Student: Which surface of the target, the flagellar protein FliT from an unclassified Nitrospira, does this minibinder cover? Here are the sequences.

Target: MIGVIADGEIRRDELERLTVSARDAAEQGRWDLVDECYRLRDIAMQGASIPRQDAERMLSSDRQVQERALVAKAAVAELLRESQAVRLRLSRLRHGAGTMGTIDRKA

Starting binder: MDEERREQVEARARRLEAMIKRVRALFSIAAGDGSGPWSSRRRRRAWREIEEVKEEAERELEAIQRLLDELERERR

Structure prediction before any mutation:
């Protein structure tokens, strides 16, 4: 009887499902689900020996999650630019056009 | 009156900028900048926090823009 092999295949299937689910969640902007999928994957990996092929597929999928996160980060940079524009508009309201000589004068 | 509203808008704008910078830092942590993608408590917390702070920042930006539109119209 070789029941131990079946346990290894079940674990590999679970790792793959969680990895794919995290990628799908990242594509949907569901970062809370990405967090949950990775948390569960960590638990499933405790004490496991991961074959090189499986590790490579998981890393490739995680790279896609990382790429999506970088795209989201770029969108946040746009928010920062907009907030800086807000500060400039406010500065104009406080200082008025008559003191635009930007040279050292502080009221 | 206008000065008080301007001070309120400035305080909110500073808070907005801090929130946006926080989200940028969280994305760097969550994306595995300097660490592997397999797990860490720090990365999981970053993923969870990103959505909350980003949504708050977007609401605040919209509110500030509305206030500025009003103040600018009143100045004209």

Tutor: The binder's two helices lie along a long target helix, from about Gln66 to Arg94, where nonpolar side chains run between charged ones. They also reach a neighbouring patch, from the target's Trp31 to Asp42. Every structure and binding effect we discuss is computed, not measured.

Student: The first round is L16F/E17Q/L68F. What do those residues touch, and what happens?

Tutor: Binder Leu16 rests against target Ser83, Glu17 meets target Leu80 and forms a salt bridge with Arg87, and Leu68 sits among the target's Val86, Arg89 and Leu90. The variant is less likely to bind, by the model, and has no reliable placement. Crowding by the rings or loss of the charge could be responsible.

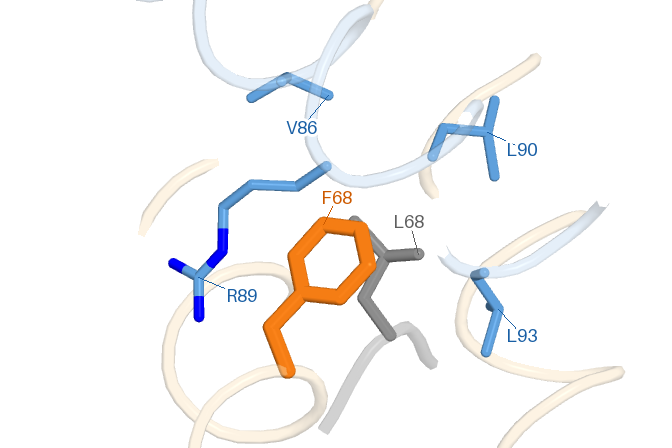
L68F beside target Val86, Arg89, Leu90 and Leu93, with the old side chain gray, the new one orange and target residues blue. In every panel, a dashed line is a polar contact in that particular model; a bond that most other predictions lack is treated as absent in the text.

Student: What about E7D, on the starting design?

Tutor: Glu7, in the binder's first helix, has no lasting contact with the target. With aspartate, computed binding goes up, and this becomes the running best. Asp7 forms a salt bridge with target Arg94, although binder Phe27 loses touch with target Trp31. The shorter side chain probably holds the same charge in a more useful place.

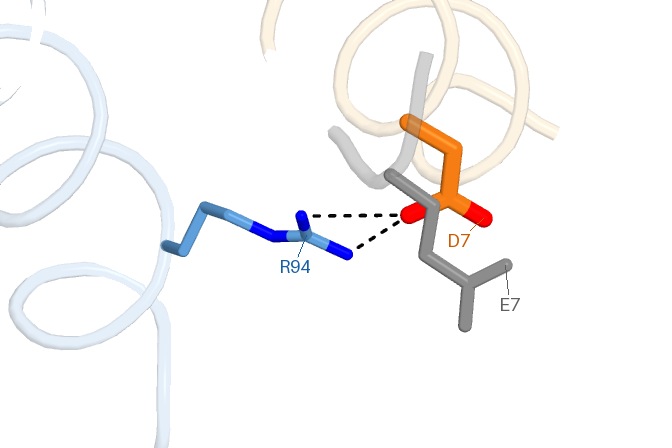
E7D with target Arg94.

Student: And A31S?

Tutor: Binder Ala31 hydrogen-bonds through its backbone to target Gln66. The modelled interaction stays about as strong, so alanine stays. Ser31 makes no consistent contact, which suggests that the hydrogen bond contributes little.

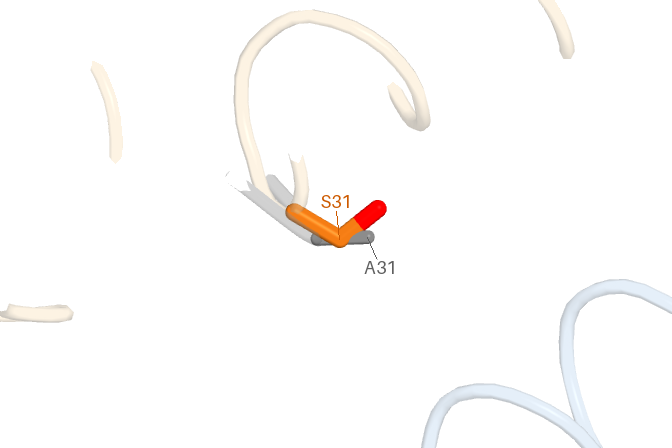
A31S, with the old binder laid onto the new pose and no target residue near enough to draw.

Student: How does A13R/S28L/L68F fare?

Tutor: Binder Ala13 grazes the target's Ser83, Val86 and Arg87, Ser28 hydrogen-bonds to target Lys73, and Leu68 lies against target Val86, Arg89 and Leu90. Computed binding drops sharply, and the binder's position becomes uncertain. A new arginine could repel target Arg87, leucine cannot keep serine's hydrogen bond, and phenylalanine may crowd its site. Their effects cannot be separated.

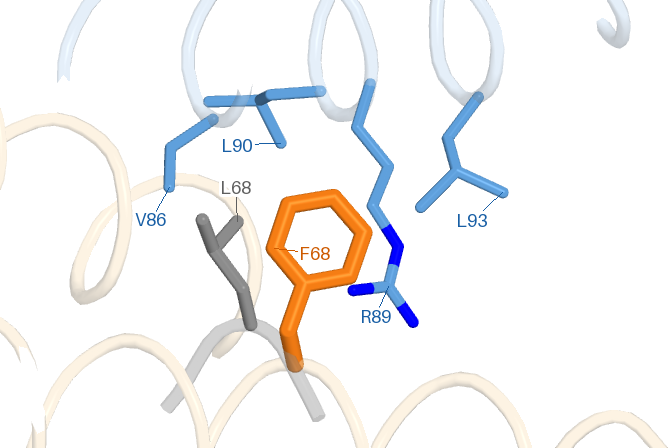
L68F with target Val86, Arg89, Leu90 and Leu93.

Student: What does D7W do?

Tutor: It replaces the aspartate paired with target Arg94, and is expected to reduce affinity. Trp7 finds no stable partner, and binder Arg6 loses its contacts with target Leu90 and Arg94. A well-placed charge seems more useful here than a large aromatic surface.

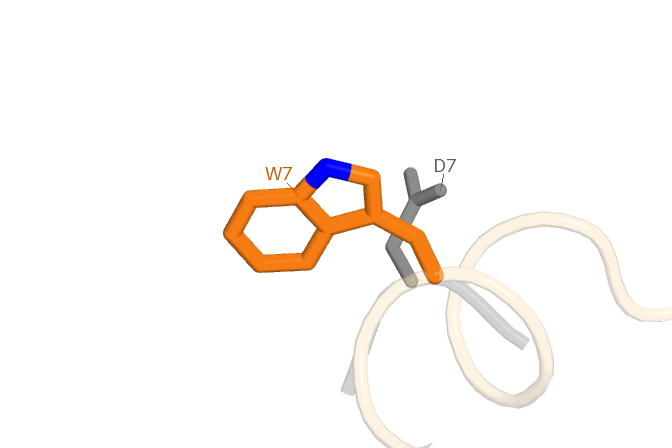
D7W, with the old binder laid onto the new pose and no target residue close enough to show.

Student: And E72I, in the second helix?

Tutor: Binder Glu72 forms a salt bridge with target Arg89 and leans on Leu93. The modelled interaction gets weaker. Ile72 still reaches target Leu93 but cannot pair with the arginine, so the missing salt bridge is the likely cost.

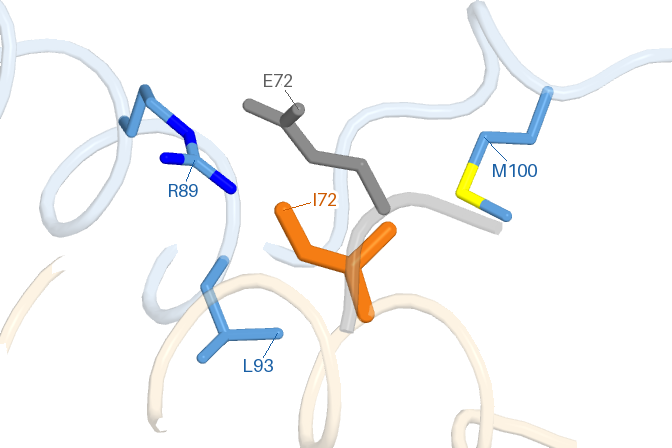
E72I with target Arg89, Leu93 and Met100.

Student: What happens with I20L?

Tutor: Binder Ile20 nestles against the target's Leu79 and Leu80. The variant is level with the running best by the score, and is not kept. Leu20 touches both leucines too, while binder Ala13 gains contact with target Arg87, and binder Lys54 with target Val76. This nonpolar patch apparently accepts either shape.

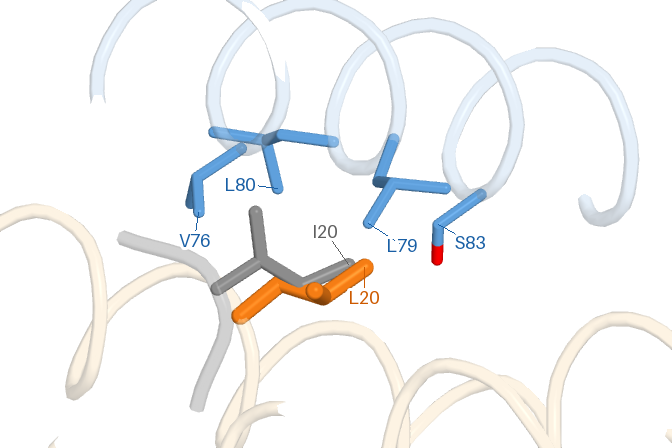
I20L with target Val76, Leu79, Leu80 and Ser83.

Student: What about R24N?

Tutor: Binder Arg24 lies against target Val76. Computed binding hardly moves, and arginine stays. The shorter Asn24 only brushes the target's Lys73 and Val76, so the long side chain's contact seems to add little.

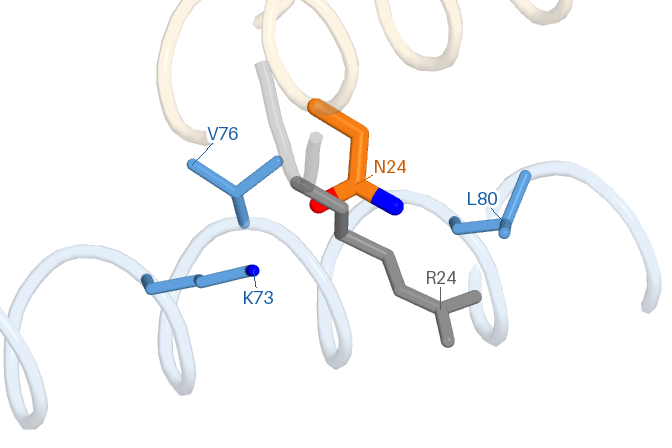
R24N with target Lys73, Val76 and Leu80.

Student: And L71A?

Tutor: Leu71, near the end of the binder's second helix, touches target Leu93. No real change in affinity is expected, and the running best stands. Ala71 scarcely reaches that leucine. Elsewhere, binder Ala13 gains contact with target Arg87 and binder Arg6 leaves target Leu90. Packing by residue 71 looks dispensable, perhaps because it is at the interface's edge.

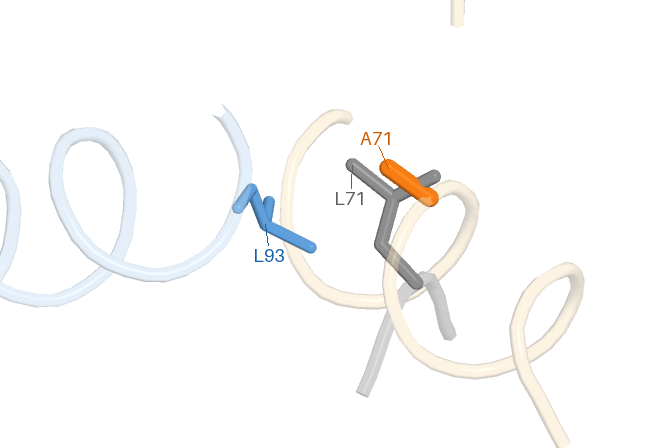
L71A with target Leu93.

Student: How does V23I compare?

Tutor: Binder Val23 meets target Val76. The variant is about as likely to bind, by the model, so valine remains. Ile23 keeps the contact, and binder Glu17 adds packing against target Arg87. There seems to be room for one more carbon, but no reward for it.

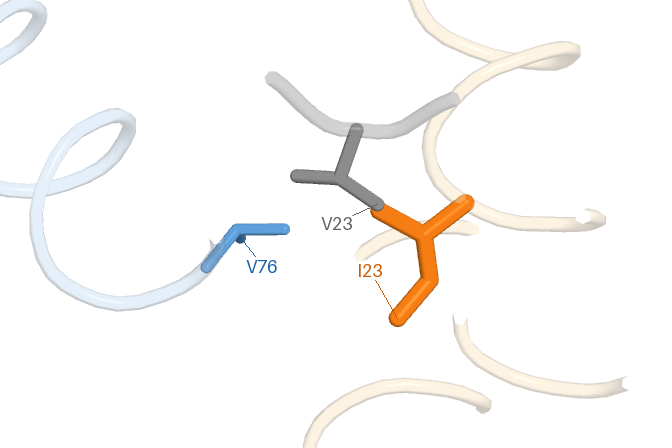
V23I with target Val76.

Student: What comes of V23F/R44Y/L61N?

Tutor: Besides Val23 at target Val76, this changes binder Arg44, which lies along target Asp35 and Arg39 and pairs with Asp42, and binder Leu61, which touches target Glu82. The result is far inferior by the score, with no dependable arrangement of the two proteins. Two bulky rings, a lost charge and a polar replacement for leucine offer several possible causes, none isolated.

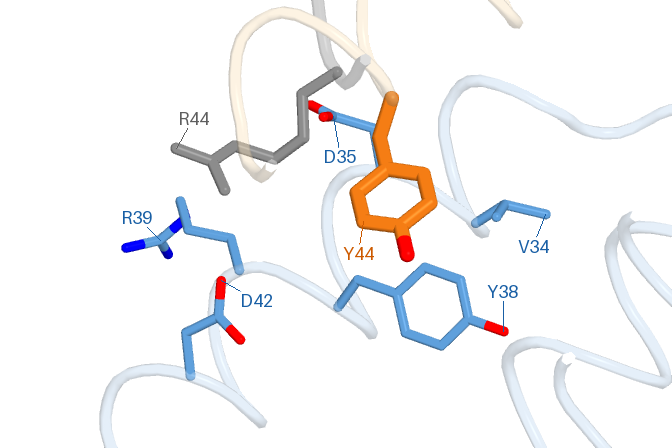
R44Y with target Val34, Asp35, Tyr38, Arg39 and Asp42.

Student: And R6E/D7E/I29L?

Tutor: Binder Arg6 rests on the target's Leu90 and Arg94, Asp7 pairs with that arginine, and Ile29 has no regular target partner. Computed binding is essentially unchanged, and none is adopted. Glu7 only skims target Arg94, but Glu6 takes over the salt bridge while still touching target Leu90. Leu29 stays out of the interface. One acid may be standing in for another, which would explain why glutamate at position 7 brings no net cost this time.

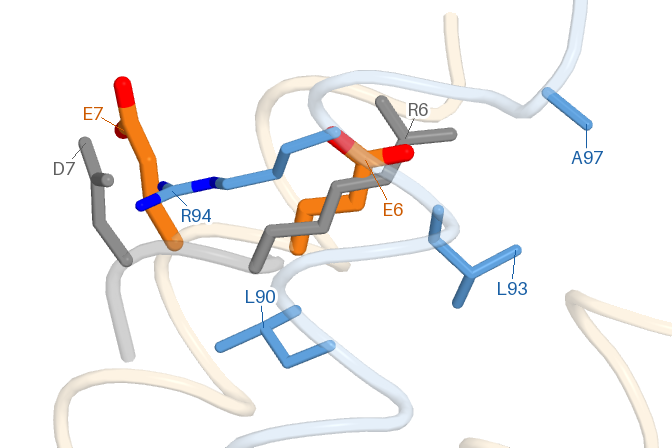
R6E/D7E with target Leu90, Leu93, Arg94 and Ala97.

Student: What does A31Q give?

Tutor: This again replaces the alanine whose backbone bonds to target Gln66. The modelled interaction is neither stronger nor weaker, so Ala31 remains. Gln31 loses the bond and makes only glancing contact with target Lys73. As with serine, the position appears tolerant.

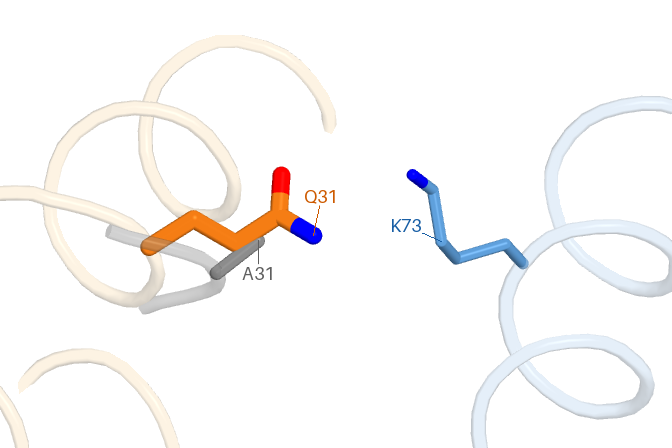
A31Q with target Lys73, the old binder laid onto the new pose.

Student: How about E3D/E51D/L68F?

Tutor: In the running best, binder Glu3 pairs with target Arg94, Glu51 just reaches target Gly29 and Asp32, and Leu68 sits against target Val86, Arg89 and Leu90. The variant is much less likely to bind, by the model, and its placement is unreliable. All three variants containing L68F have lost ground, which hints that the ring fits badly, but it always comes with other substitutions.

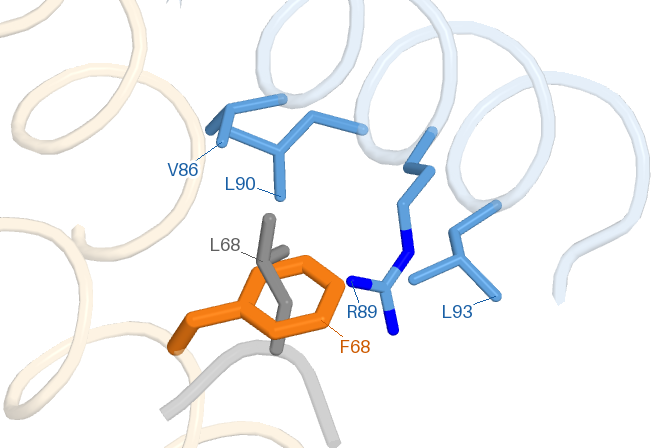
L68F with target Val86, Arg89, Leu90 and Leu93.

Student: And E51Q?

Tutor: Binder Glu51 sits at the fringe of the target's Gly29 and Asp32. Glutamine is expected to enhance affinity greatly, and joins Asp7 in the running best. Gln51 hydrogen-bonds to the backbone of target Trp31 and settles against Asp32. Binder Phe27 gains contact with target Trp31 and Ala69, and binder Arg24 with target Lys73. Binder Arg6 leaves target Leu90, and binder Val23 leaves target Val76.

The likely reason is that glutamate is repelled by the target's aspartate. Glutamine has the same reach without the charge, and its amide can donate a hydrogen bond.

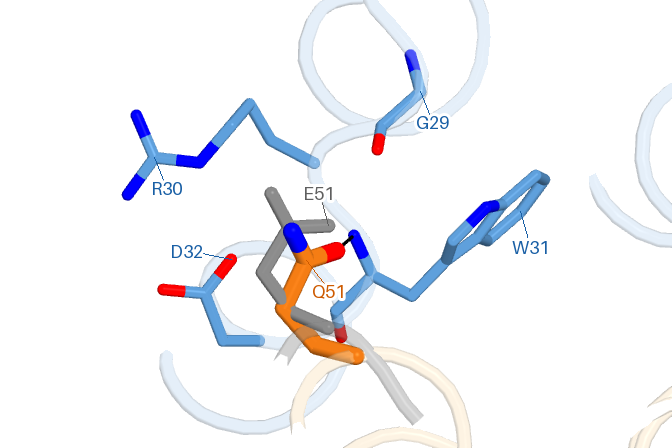
E51Q with target Gly29, Arg30, Trp31 and Asp32.

Student: What happens with D69N?

Tutor: Binder Asp69 forms a salt bridge with target Arg89. Computed binding holds steady, and aspartate is retained. Asn69 hydrogen-bonds to the same arginine. A neutral partner may suffice because binder Glu72 still supplies a negative charge nearby.

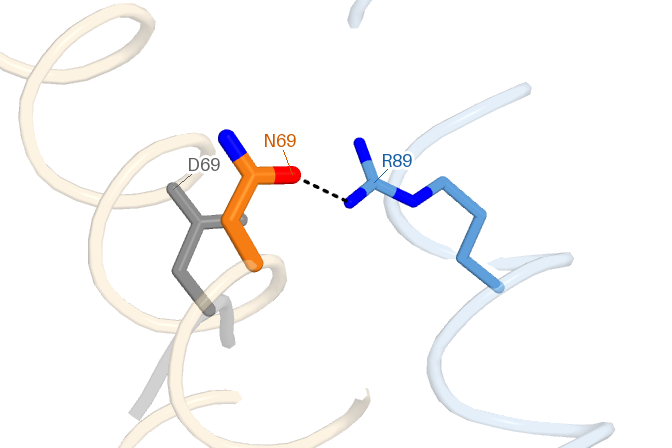
D69N with target Arg89.

Student: And R43Q/R44Q/I64L?

Tutor: Binder Arg43 has no persistent target contact. Arg44 now lies against target Tyr38 and Arg39 and pairs with Asp42, while binder Ile64 touches target Val86. The modelled interaction gets stronger, and all three enter the running best.

Gln43 remains free, Gln44 only brushes target Asp35, and Leu64 keeps the valine contact. Binder Trp38 now rests on target Arg39 and Asp42, and binder Ser28 packs more closely with target Lys73, though binder Arg48 loses its salt bridge to target Asp35. Removing the arginines may ease repulsion from target Arg39 and make room for the tryptophan, but no single substitution can take the credit.

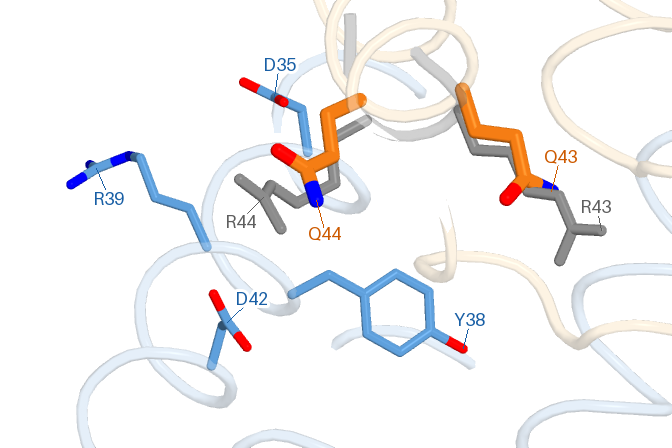
R43Q/R44Q with target Asp35, Tyr38, Arg39 and Asp42.

Student: What about L16V?

Tutor: Binder Leu16 rests against target Ser83. The variant ties with the running best by the score, so leucine stays. Val16 hardly reaches the serine, but binder Leu61 now touches it, perhaps compensating. Binder Arg14 also comes near the like-charged target Arg87.

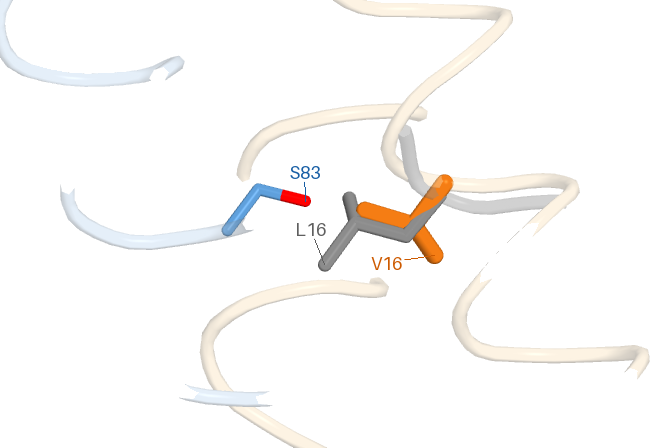
L16V with target Ser83.

Student: Which design is best overall, and what does this target want?

Tutor: The best carries E7D/R43Q/R44Q/E51Q/I64L. It is far more likely to bind than the starting design, by the model, and its interface is predicted with confidence.

Final binder: MDEERRDQVEARARRLEAMIKRVRALFSIAAGDGSGPWSSRRQQRAWREIQEVKEEAERELEALQRLLDELERERR

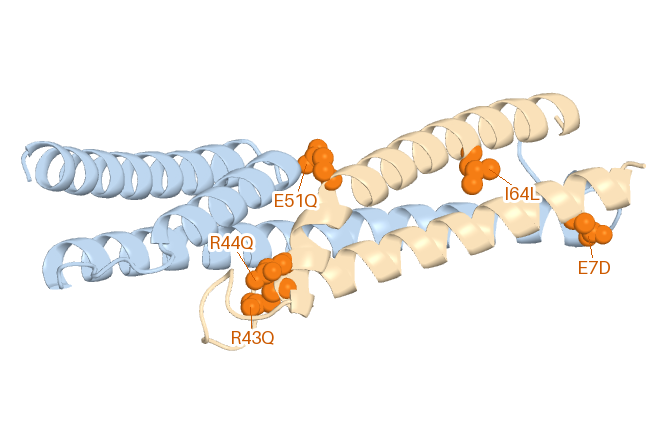
The final complex, with the target pale blue, the binder pale orange and the side chains that differ from the start as orange spheres.

Tutor: The predictions favor a nonpolar strip along the target's long helix. Binder Phe27 covers target Trp31, Ala69, Ala72, Lys73 and Val76. Isoleucine or leucine at binder position 20 meets target Leu79 and Leu80, and binder Leu64 and Leu68 cover target Val86. In the neighbouring patch, binder Trp47 lies against target Trp31, and binder Trp38 against target Tyr38 and Arg39. The roles of these three aromatic binder residues are inferred from contacts alone.

They also favor acids facing the target's arginines: binder Asp7 at Arg94, Glu72 at Arg89, and Glu10 and Glu17 at Arg87. Beside target Trp31 and Asp32, they favor neutral glutamine at binder position 51, the clearest gain from one substitution. Glutamines at 43 and 44 with leucine at 64 are supported only as a set, while binder positions 16, 23, 24, 31, 69 and 71 allow some variation.

The predictions argue against an acid at binder position 51 and against trading the salt bridges at 7 and 72 for hydrophobic side chains. Phenylalanine at 68 is also suspect, though its own effect remains unresolved.